# Designing a minibinder against an AbrB-family regulator from Selenomonas

A phenylalanine, set in a loop between a leucine and a cysteine, is the most distinctive residue of the site considered here. The target is an AbrB-family transcriptional regulator from Selenomonas, or possibly one domain of it, and the binder is a 94-residue miniprotein. All structures are computer models, and every effect on binding is predicted from them rather than measured.

Target sequence: MLNQKKISRAGGVTIPAHLRRELGLEAGEVMDIGYTDKGDIVLHRARGFCLFCKSDHDLIMYEGRFVCSTCINRMKKEAEQHV

Starting binder: ESLVGLMRRVLNALKKAEPKSKADVQRIVDDAFDFLNDQVANNPNAHPDDADIIRVMKSITNLILEEFSSKSPAQLLKAVQNLFRVFIEELESQ

Co-folded model of the target and the binder:
């Protein structure tokens, strides 16, 4: 499914709301903007690191910060030990 | 004092606690996180992320207490101890 948006006179483009919800993007989040040799514009999340292990993928939002699924799964598993 | 050092002090205190109810466990947990927040707020050398780390850890801890709501107070406290051990290990690995 295509999410087509026109760039504004100020140079802005709105990230569609459904993508913002899927990624947990919040207002004020900083992004690094780059491009590819094919001319694609790339947005990298500057604050997209696991708060504990600093991984940059498989991130889940907790209280406005990210935690990766690996850390969450370990925390749940270890919490159950010898309970 | 570092956040990890403070968390080790909390873990040691948790190991000595003898909760008599689930409300007792919740009070022990709330006191632990209040202590961590107070120490970080009064430390001019605290890492900028420390307050956010404490907030996230408290959220995760409360979710675990809710998931284990059928367990005894001693079992709940054990789960919290295990969770603090993992928090420390993850923070130290960086």
């Amino acid at each position: 499914m295509l999410n087509q948006k026109k760039i504004s006179r100020a140079g802005g483009v709105t990230i569609p709301a459904h993508l913002r919800r899927e990624l947990g993007l919040e207002a004020g989040e900083v992004m690094d903007i780059g491009y590819t040799d094919k001319g694609d514009i790339v947005l990298h999340r500057a604050r997209g690191f696991c708060l504990f292990c600093k991984s940059d993928h498989d991130l889940i939002m907790y209280e406005g910060r990210f935690v990766c699924s690996t850390c969450i799964n370990r925390m749940k598993k270890e919490a159950e030990q010898h309970v | 004092e570092s956040l990890v050092g403070l968390m080790r002090r909390v873990l040691n205190a948790l190991k000595k606690a003898e909760p008599k109810s689930k409300a007792d466990v919740q009070r022990i947990v709330d006191d632990a996180f209040d202590f961590l927040n107070d120490q970080v707020a009064n430390n001019p050398n605290a890492h900028p992320d420390d307050a956010d780390i404490i907030r996230v850890m408290k959220s995760i801890t409360n979710l675990i207490l809710e998931e284990f709501s059928s367990k005894s107070p001693a079992q709940l406290l054990k789960a919290v101890q295990n969770l603090f051990r993992v928090f420390i290990e993850e923070l130290e690995s960086q």

The binder's third helix lies against target Leu51, Phe52, Tyr62 and Arg65, and its fourth follows the target helix bearing Arg74, Met75 and Ala79. Each step edits the running best, initially the starting binder.

## Step 1: Phe68→Trp and Arg85→Trp

As a result of Phe68→Trp and Arg85→Trp, predicted affinity decreases. In the third helix, Trp68 covers target Ala79 and Glu80 just as phenylalanine does. In the fourth, Trp85 gives up a salt bridge to target Glu78 and only grazes the surface. The larger rings seem to offer little, though neither can be blamed individually. Both are discarded.

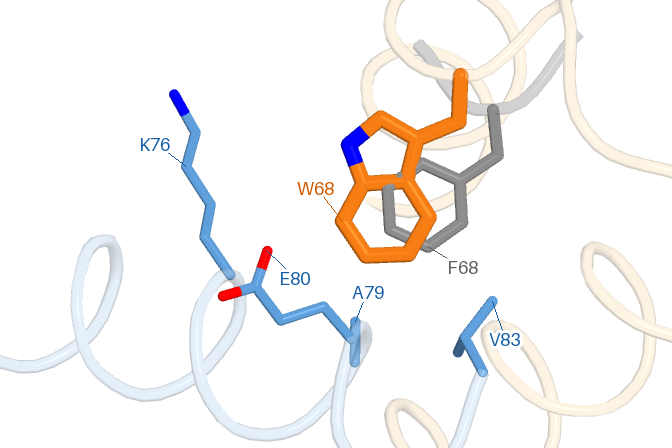
Phe68→Trp near target Lys76, Ala79, Glu80 and Val83, with the old side chain gray, the new one orange and target residues blue. Only one of the repeated predictions is pictured each time, with dashes for its possible hydrogen bonds; the text goes by what most predictions agree on, which may be fewer bonds.

## Step 2: Ile53→Val and Leu83→Trp

Ile53→Val with Leu83→Trp leaves the binder's modelled hold on the target much looser. Beforehand, Ile53 rests on target Leu51 and Leu83 on target Met75; afterward, the binder cannot be placed reliably. Tryptophan may be too bulky here, but the shortening at 53 could also contribute. Neither edit is kept.

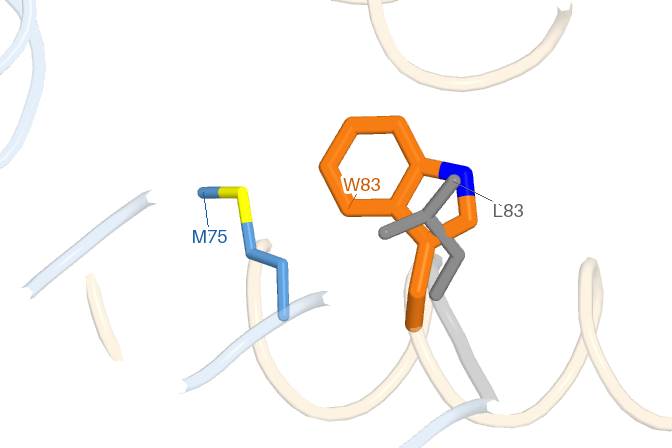
Leu83→Trp beside target Met75.

## Step 3: Ala79→Gly

Ala79→Gly, compared with the running best, is predicted to reduce affinity. This fourth-helix alanine faces the target's own Ala79, which glycine hardly reaches. Binder Phe68 and Asn82 also lose touch with that residue. Removing the methyl group probably leaves a gap and may soften the helix, and the edit is dropped.

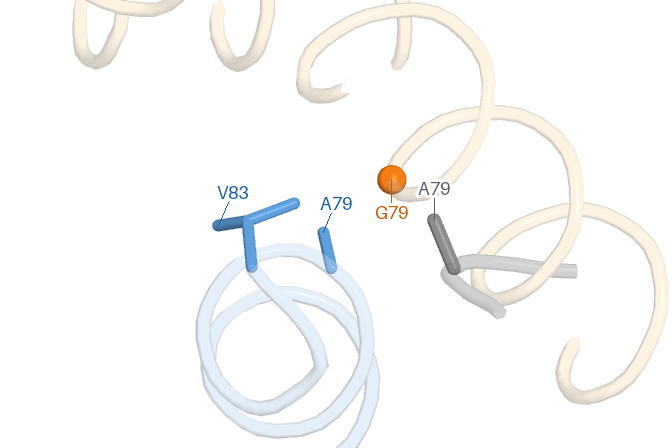
Ala79→Gly opposite target Ala79 and Val83.

## Step 4: Lys71→Ile and Glu89→Leu

If we introduce Lys71→Ile and Glu89→Leu, the models show looser binding. Lys71, in a loop, lies against target Val83, while Glu89 pairs with target Arg74. Neither replacement finds a lasting partner, so the design appears to surrender these interactions without gaining hydrophobic packing. Both are set aside.

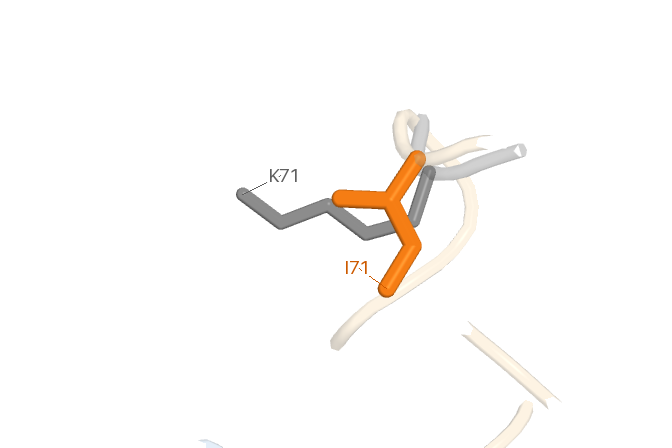
Lys71→Ile, with the old binder laid onto the new pose and no target residue near enough to draw.

## Step 5: Ile53→Ala and Val56→Glu

With Ile53→Ala and Val56→Glu, predicted affinity falls sharply, and no dependable bound arrangement emerges. Originally, Ile53 touches target Leu51, and Val56 nestles among target Leu51, Phe52, Tyr62 and Arg65. Burying a carboxylate in this largely nonpolar patch is plausibly costly, although the smaller alanine may share responsibility. The pair is rejected.

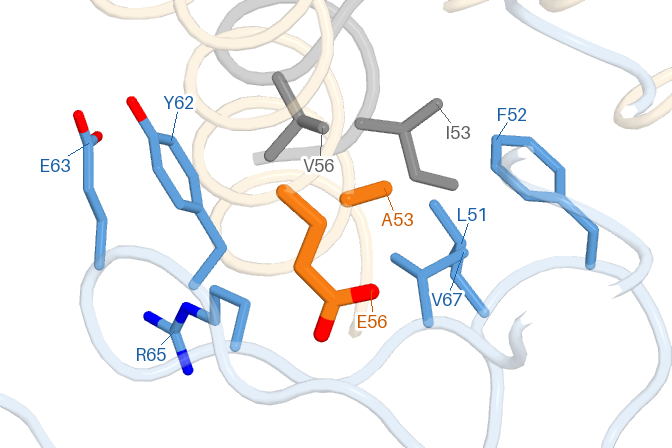
Val56→Glu and Ile53→Ala near target Leu51, Phe52, Tyr62 and Arg65.

## Step 6: Ala79→Glu

Ala79→Glu leaves the predicted grip far weaker than that of the running best, with no trustworthy placement of the binder. The close approach to target Ala79 probably cannot accommodate a long, charged side chain, and the nearby target Glu80 may repel it. Alanine stays.

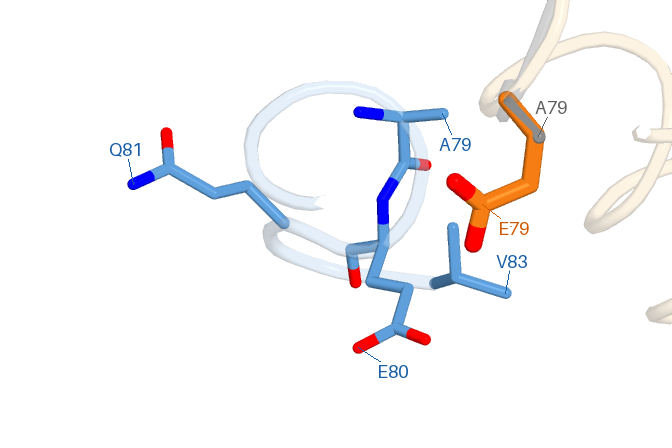
Ala79→Glu, laid onto the earlier design's pose, near target Ala79, Glu80, Gln81 and Val83.

## Step 7: Ala79→Val

Ala79→Val is predicted to enhance affinity. Valine trades contact with target Ala79 for target Val83, which binder Lys71 releases. Binder Leu83 now reaches target Ala79, and binder Ile64 meets target Met75. Taken with the glycine and glutamate results, this suggests that the position suits a compact hydrophobic group. The variant becomes the running best.

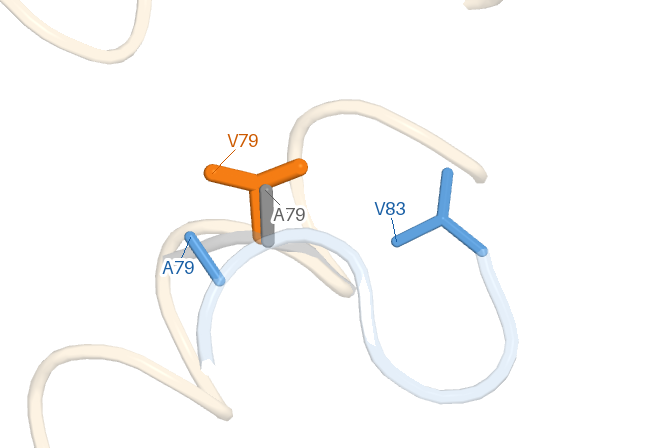
Ala79→Val near target Ala79 and Val83, with the old binder laid onto the new pose.

## Step 8: Lys71→Arg and Gln94→Glu

If we introduce Lys71→Arg and Gln94→Glu, we see looser predicted binding. Lys71 now has no regular partner, and arginine merely brushes target Glu80 and Val83. The terminal Gln94 hydrogen-bonds to the backbone of target Phe52, whereas glutamate only skims target Lys54. Losing the amide's hydrogen-bond donor may matter. Neither edit is retained.

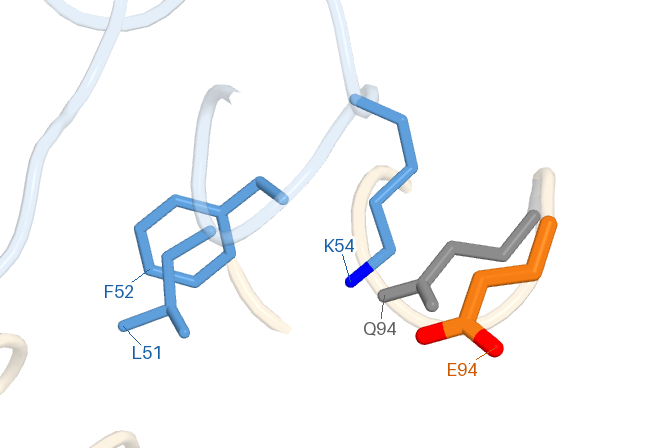
Gln94→Glu beside target Leu51, Phe52 and Lys54.

## Step 9: Glu67→Gln and Leu83→Met

As a result of Glu67→Gln and Leu83→Met, computed affinity declines. Neutral Gln67 cannot maintain the salt bridge to target Lys76. Met83 keeps leucine's contact with target Ala79 but loses target Met75, perhaps because an unbranched chain fills the space less well. The effects cannot be separated, and both edits are dropped.

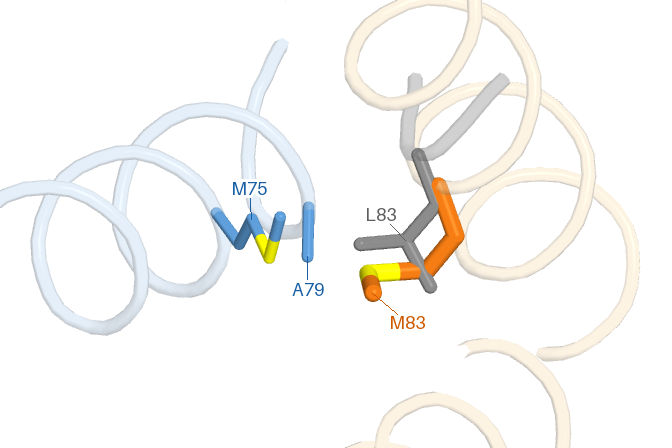
Leu83→Met beside target Met75 and Ala79.

## Step 10: Asp52→Ile and Lys78→Arg

Asp52→Ile with Lys78→Arg leaves the modelled hold looser. Ile52 still lies against target Arg65 but cannot pair with its charge, and binder Asp49 loses its bridge to the same arginine. Arg78 keeps target Val83 but lets go of target His82. The lost charge pairing is a plausible cause, and the running best stands.

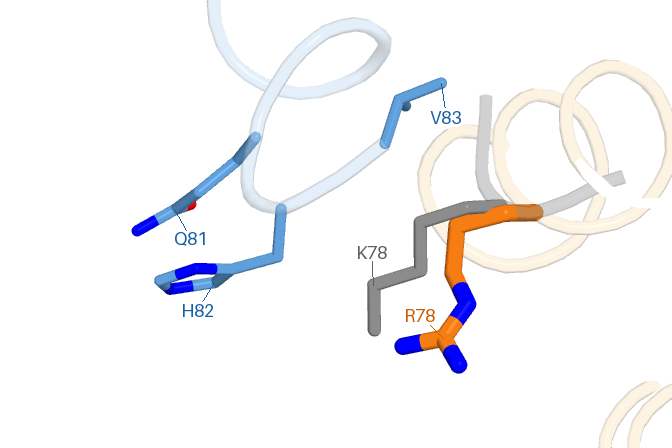
Lys78→Arg near target Gln81, His82 and Val83.

## Step 11: Glu90→Ile

Glu90→Ile, compared with the running best, is predicted to strengthen binding. Near the end of the fourth helix, glutamate lies on target Phe52 and forms a salt bridge with target Arg74. Isoleucine instead packs against target Phe52, Cys71, Arg74 and Met75, while binder Asp49 gains a bridge to target Lys54. Filling this mostly nonpolar hollow appears to outweigh the lost ion pair. The edit is carried forward.

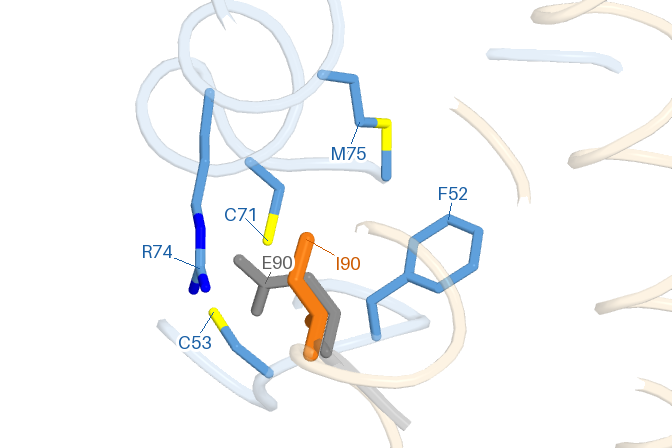
Glu90→Ile among target Phe52, Cys53, Cys71, Arg74 and Met75.

## Step 12: Glu67→Leu and Phe87→Thr

If we introduce Glu67→Leu and Phe87→Thr, the prediction is tighter binding. Leu67 abandons the bridge to target Lys76 and finds no stable replacement. Phe87 rests on target Met75, whereas Thr87 meets target Phe52. Binder Ile53 also reaches that ring, and binder Ser59 hydrogen-bonds to target Tyr62. A smaller residue at 87 may let the helices settle differently, but neither edit is tested alone. Both join the running best.

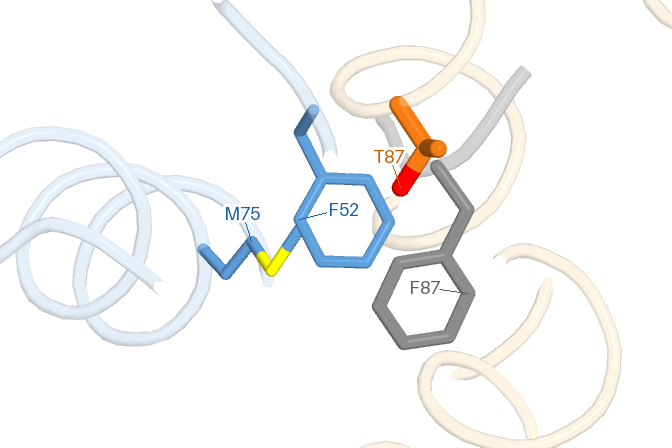
Phe87→Thr beside target Phe52 and Met75.

## Step 13: Asp49→Gln and Arg55→Thr

Following Asp49→Gln and Arg55→Thr, predicted affinity drops. Gln49 removes a like-charge encounter with target Glu26, but exchanges salt bridges to target Lys54 and Arg65 for a hydrogen bond to the lysine. The shorter Thr55 loses arginine's bond to the backbone of target Glu63. These losses seem to dominate, and the pair is discarded.

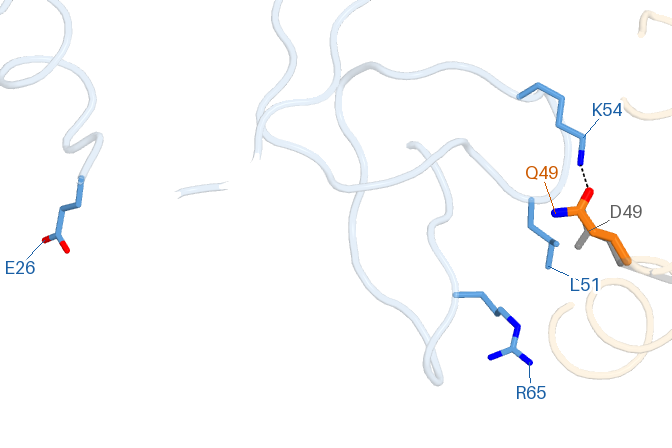
Asp49→Gln near target Glu26, Leu51, Lys54 and Arg65.

## Step 14: Lys78→Gln

Lys78→Gln leaves the predicted hold about as it was. Glutamine lies against target His82 and Val83 just as lysine does, suggesting that this fourth-helix position contributes through packing more than charge. With no clear gain, lysine remains.

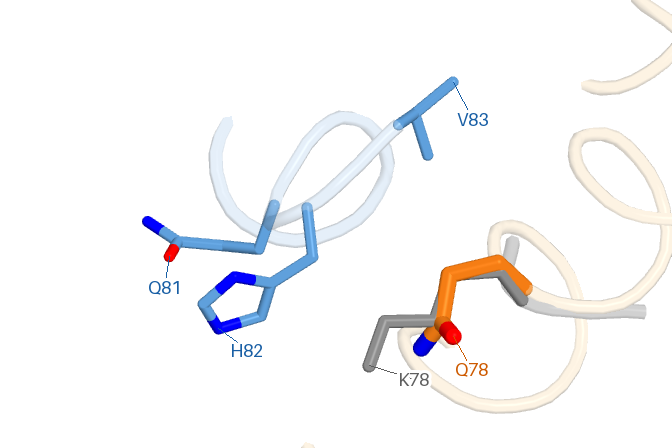
Lys78→Gln beside target Gln81, His82 and Val83.

## Step 15: Arg85→Lys

Arg85→Lys is predicted to roughly preserve affinity. Arginine bridges to target Glu78 and hydrogen-bonds to target Gln81, while lysine sustains neither interaction. They may be worth little, which cautions against blaming the lost bridge alone in step 1. The running best keeps arginine.

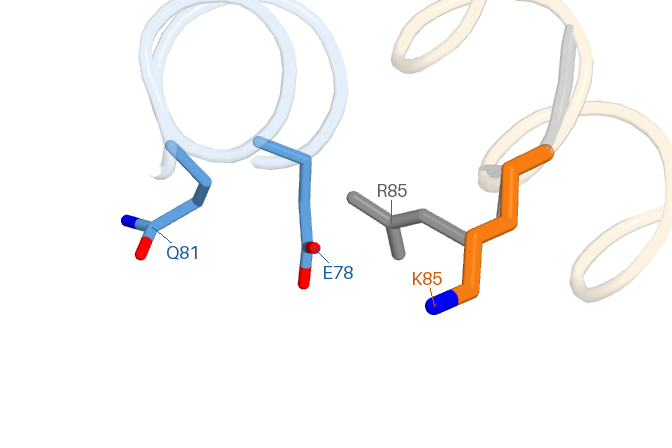
Arg85→Lys near target Glu78 and Gln81.

## Step 16: Val86→Leu

If we introduce Val86→Leu, modelled binding loosens. Both side chains touch target Arg74, Met75 and Glu78, but with leucine, binder Asn82 loses its packing and backbone hydrogen bond to target Ala79. The extra bulk may nudge the fourth helix out of position. Valine is retained.

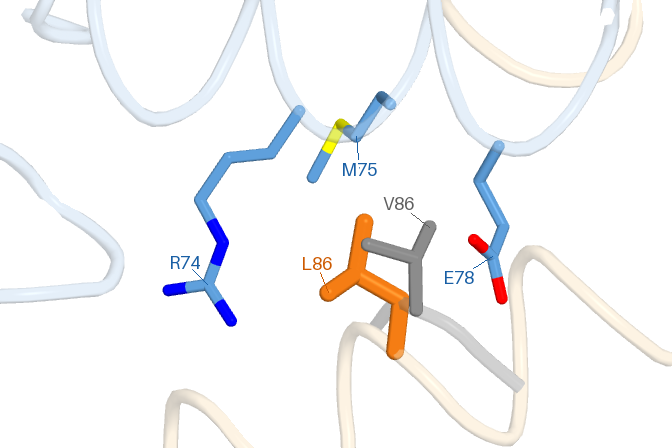
Val86→Leu against target Arg74, Met75 and Glu78.

## Step 17: Phe68→Lys

After Phe68→Lys, predicted affinity holds about level. Lysine keeps the packing against target Glu80 and adds a salt bridge to it. The new ion pair may simply offset the loss of the aromatic surface. The edit is not adopted.

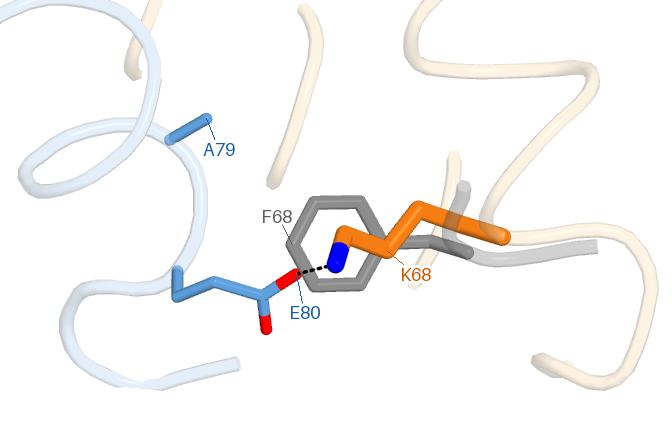
Phe68→Lys beside target Ala79 and Glu80.

## Step 18: Leu91→Tyr

Leu91→Tyr leaves the computed hold looser. Tyrosine, like leucine, packs on target Phe52, and it adds a hydrogen bond to the backbone of target Leu51. Binder Asp52 slips off that leucine, but the contacts do not clearly explain the decline. Leu91 stays.

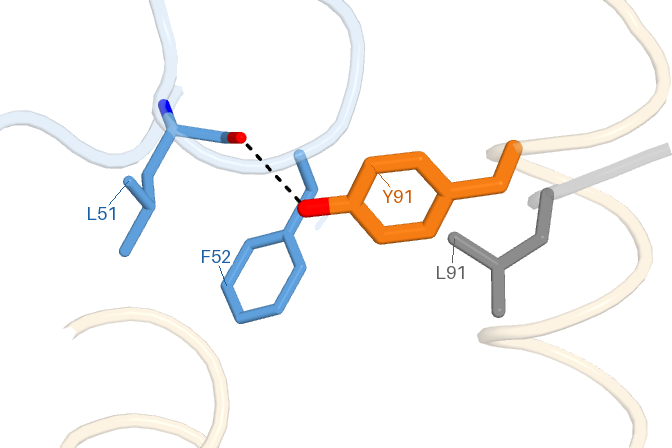
Leu91→Tyr beside target Leu51 and Phe52.

## What the target wants from a binder

The best design overall comes from step 12 and carries Glu67→Leu, Ala79→Val, Phe87→Thr and Glu90→Ile. It has a confidently modelled interface and is predicted to bind far better than the starting binder.

Final binder: ESLVGLMRRVLNALKKAEPKSKADVQRIVDDAFDFLNDQVANNPNAHPDDADIIRVMKSITNLILELFSSKSPAQLLKVVQNLFRVTIEILESQ

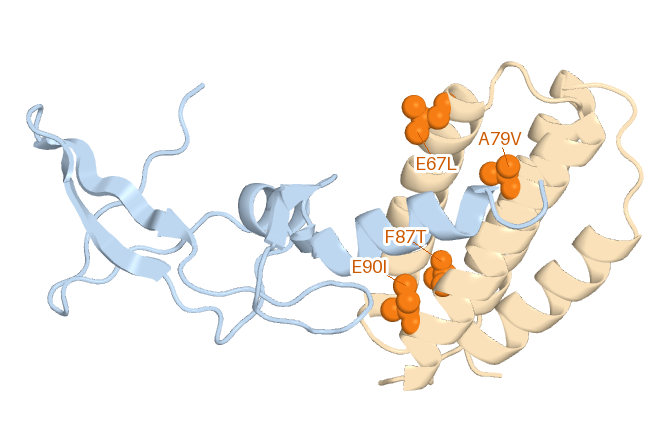
The final complex, with the target pale blue, the binder pale orange and side chains that differ from the start as orange spheres.

The predictions favor closely fitted, mostly aliphatic packing around target Phe52 and Met75. Binder Ile53, Val56, Ile60, Thr87, Ile90 and Leu91 gather around the phenylalanine, while Leu83 and Val86 cover the methionine. The clearest individual preferences are for a branched hydrophobic residue at binder position 90 and for valine at 79 and 86.

Around this core, the models favor keeping binder Asp49 and Asp52 opposite target Arg65, Glu89 opposite target Arg74, and the backbone hydrogen bonds made by Arg55 and Asn82, although none is tested in isolation. Binder positions 68, 78 and 85 each tolerate a polar substitute.

The predictions disfavor glycine or glutamate at binder position 79 and added bulk at 86 or 91. Paired edits also warn against glutamate at 56 and tryptophan at 83. On this surface, a well-fitted side chain appears to count for more than an extra salt bridge or hydrogen bond.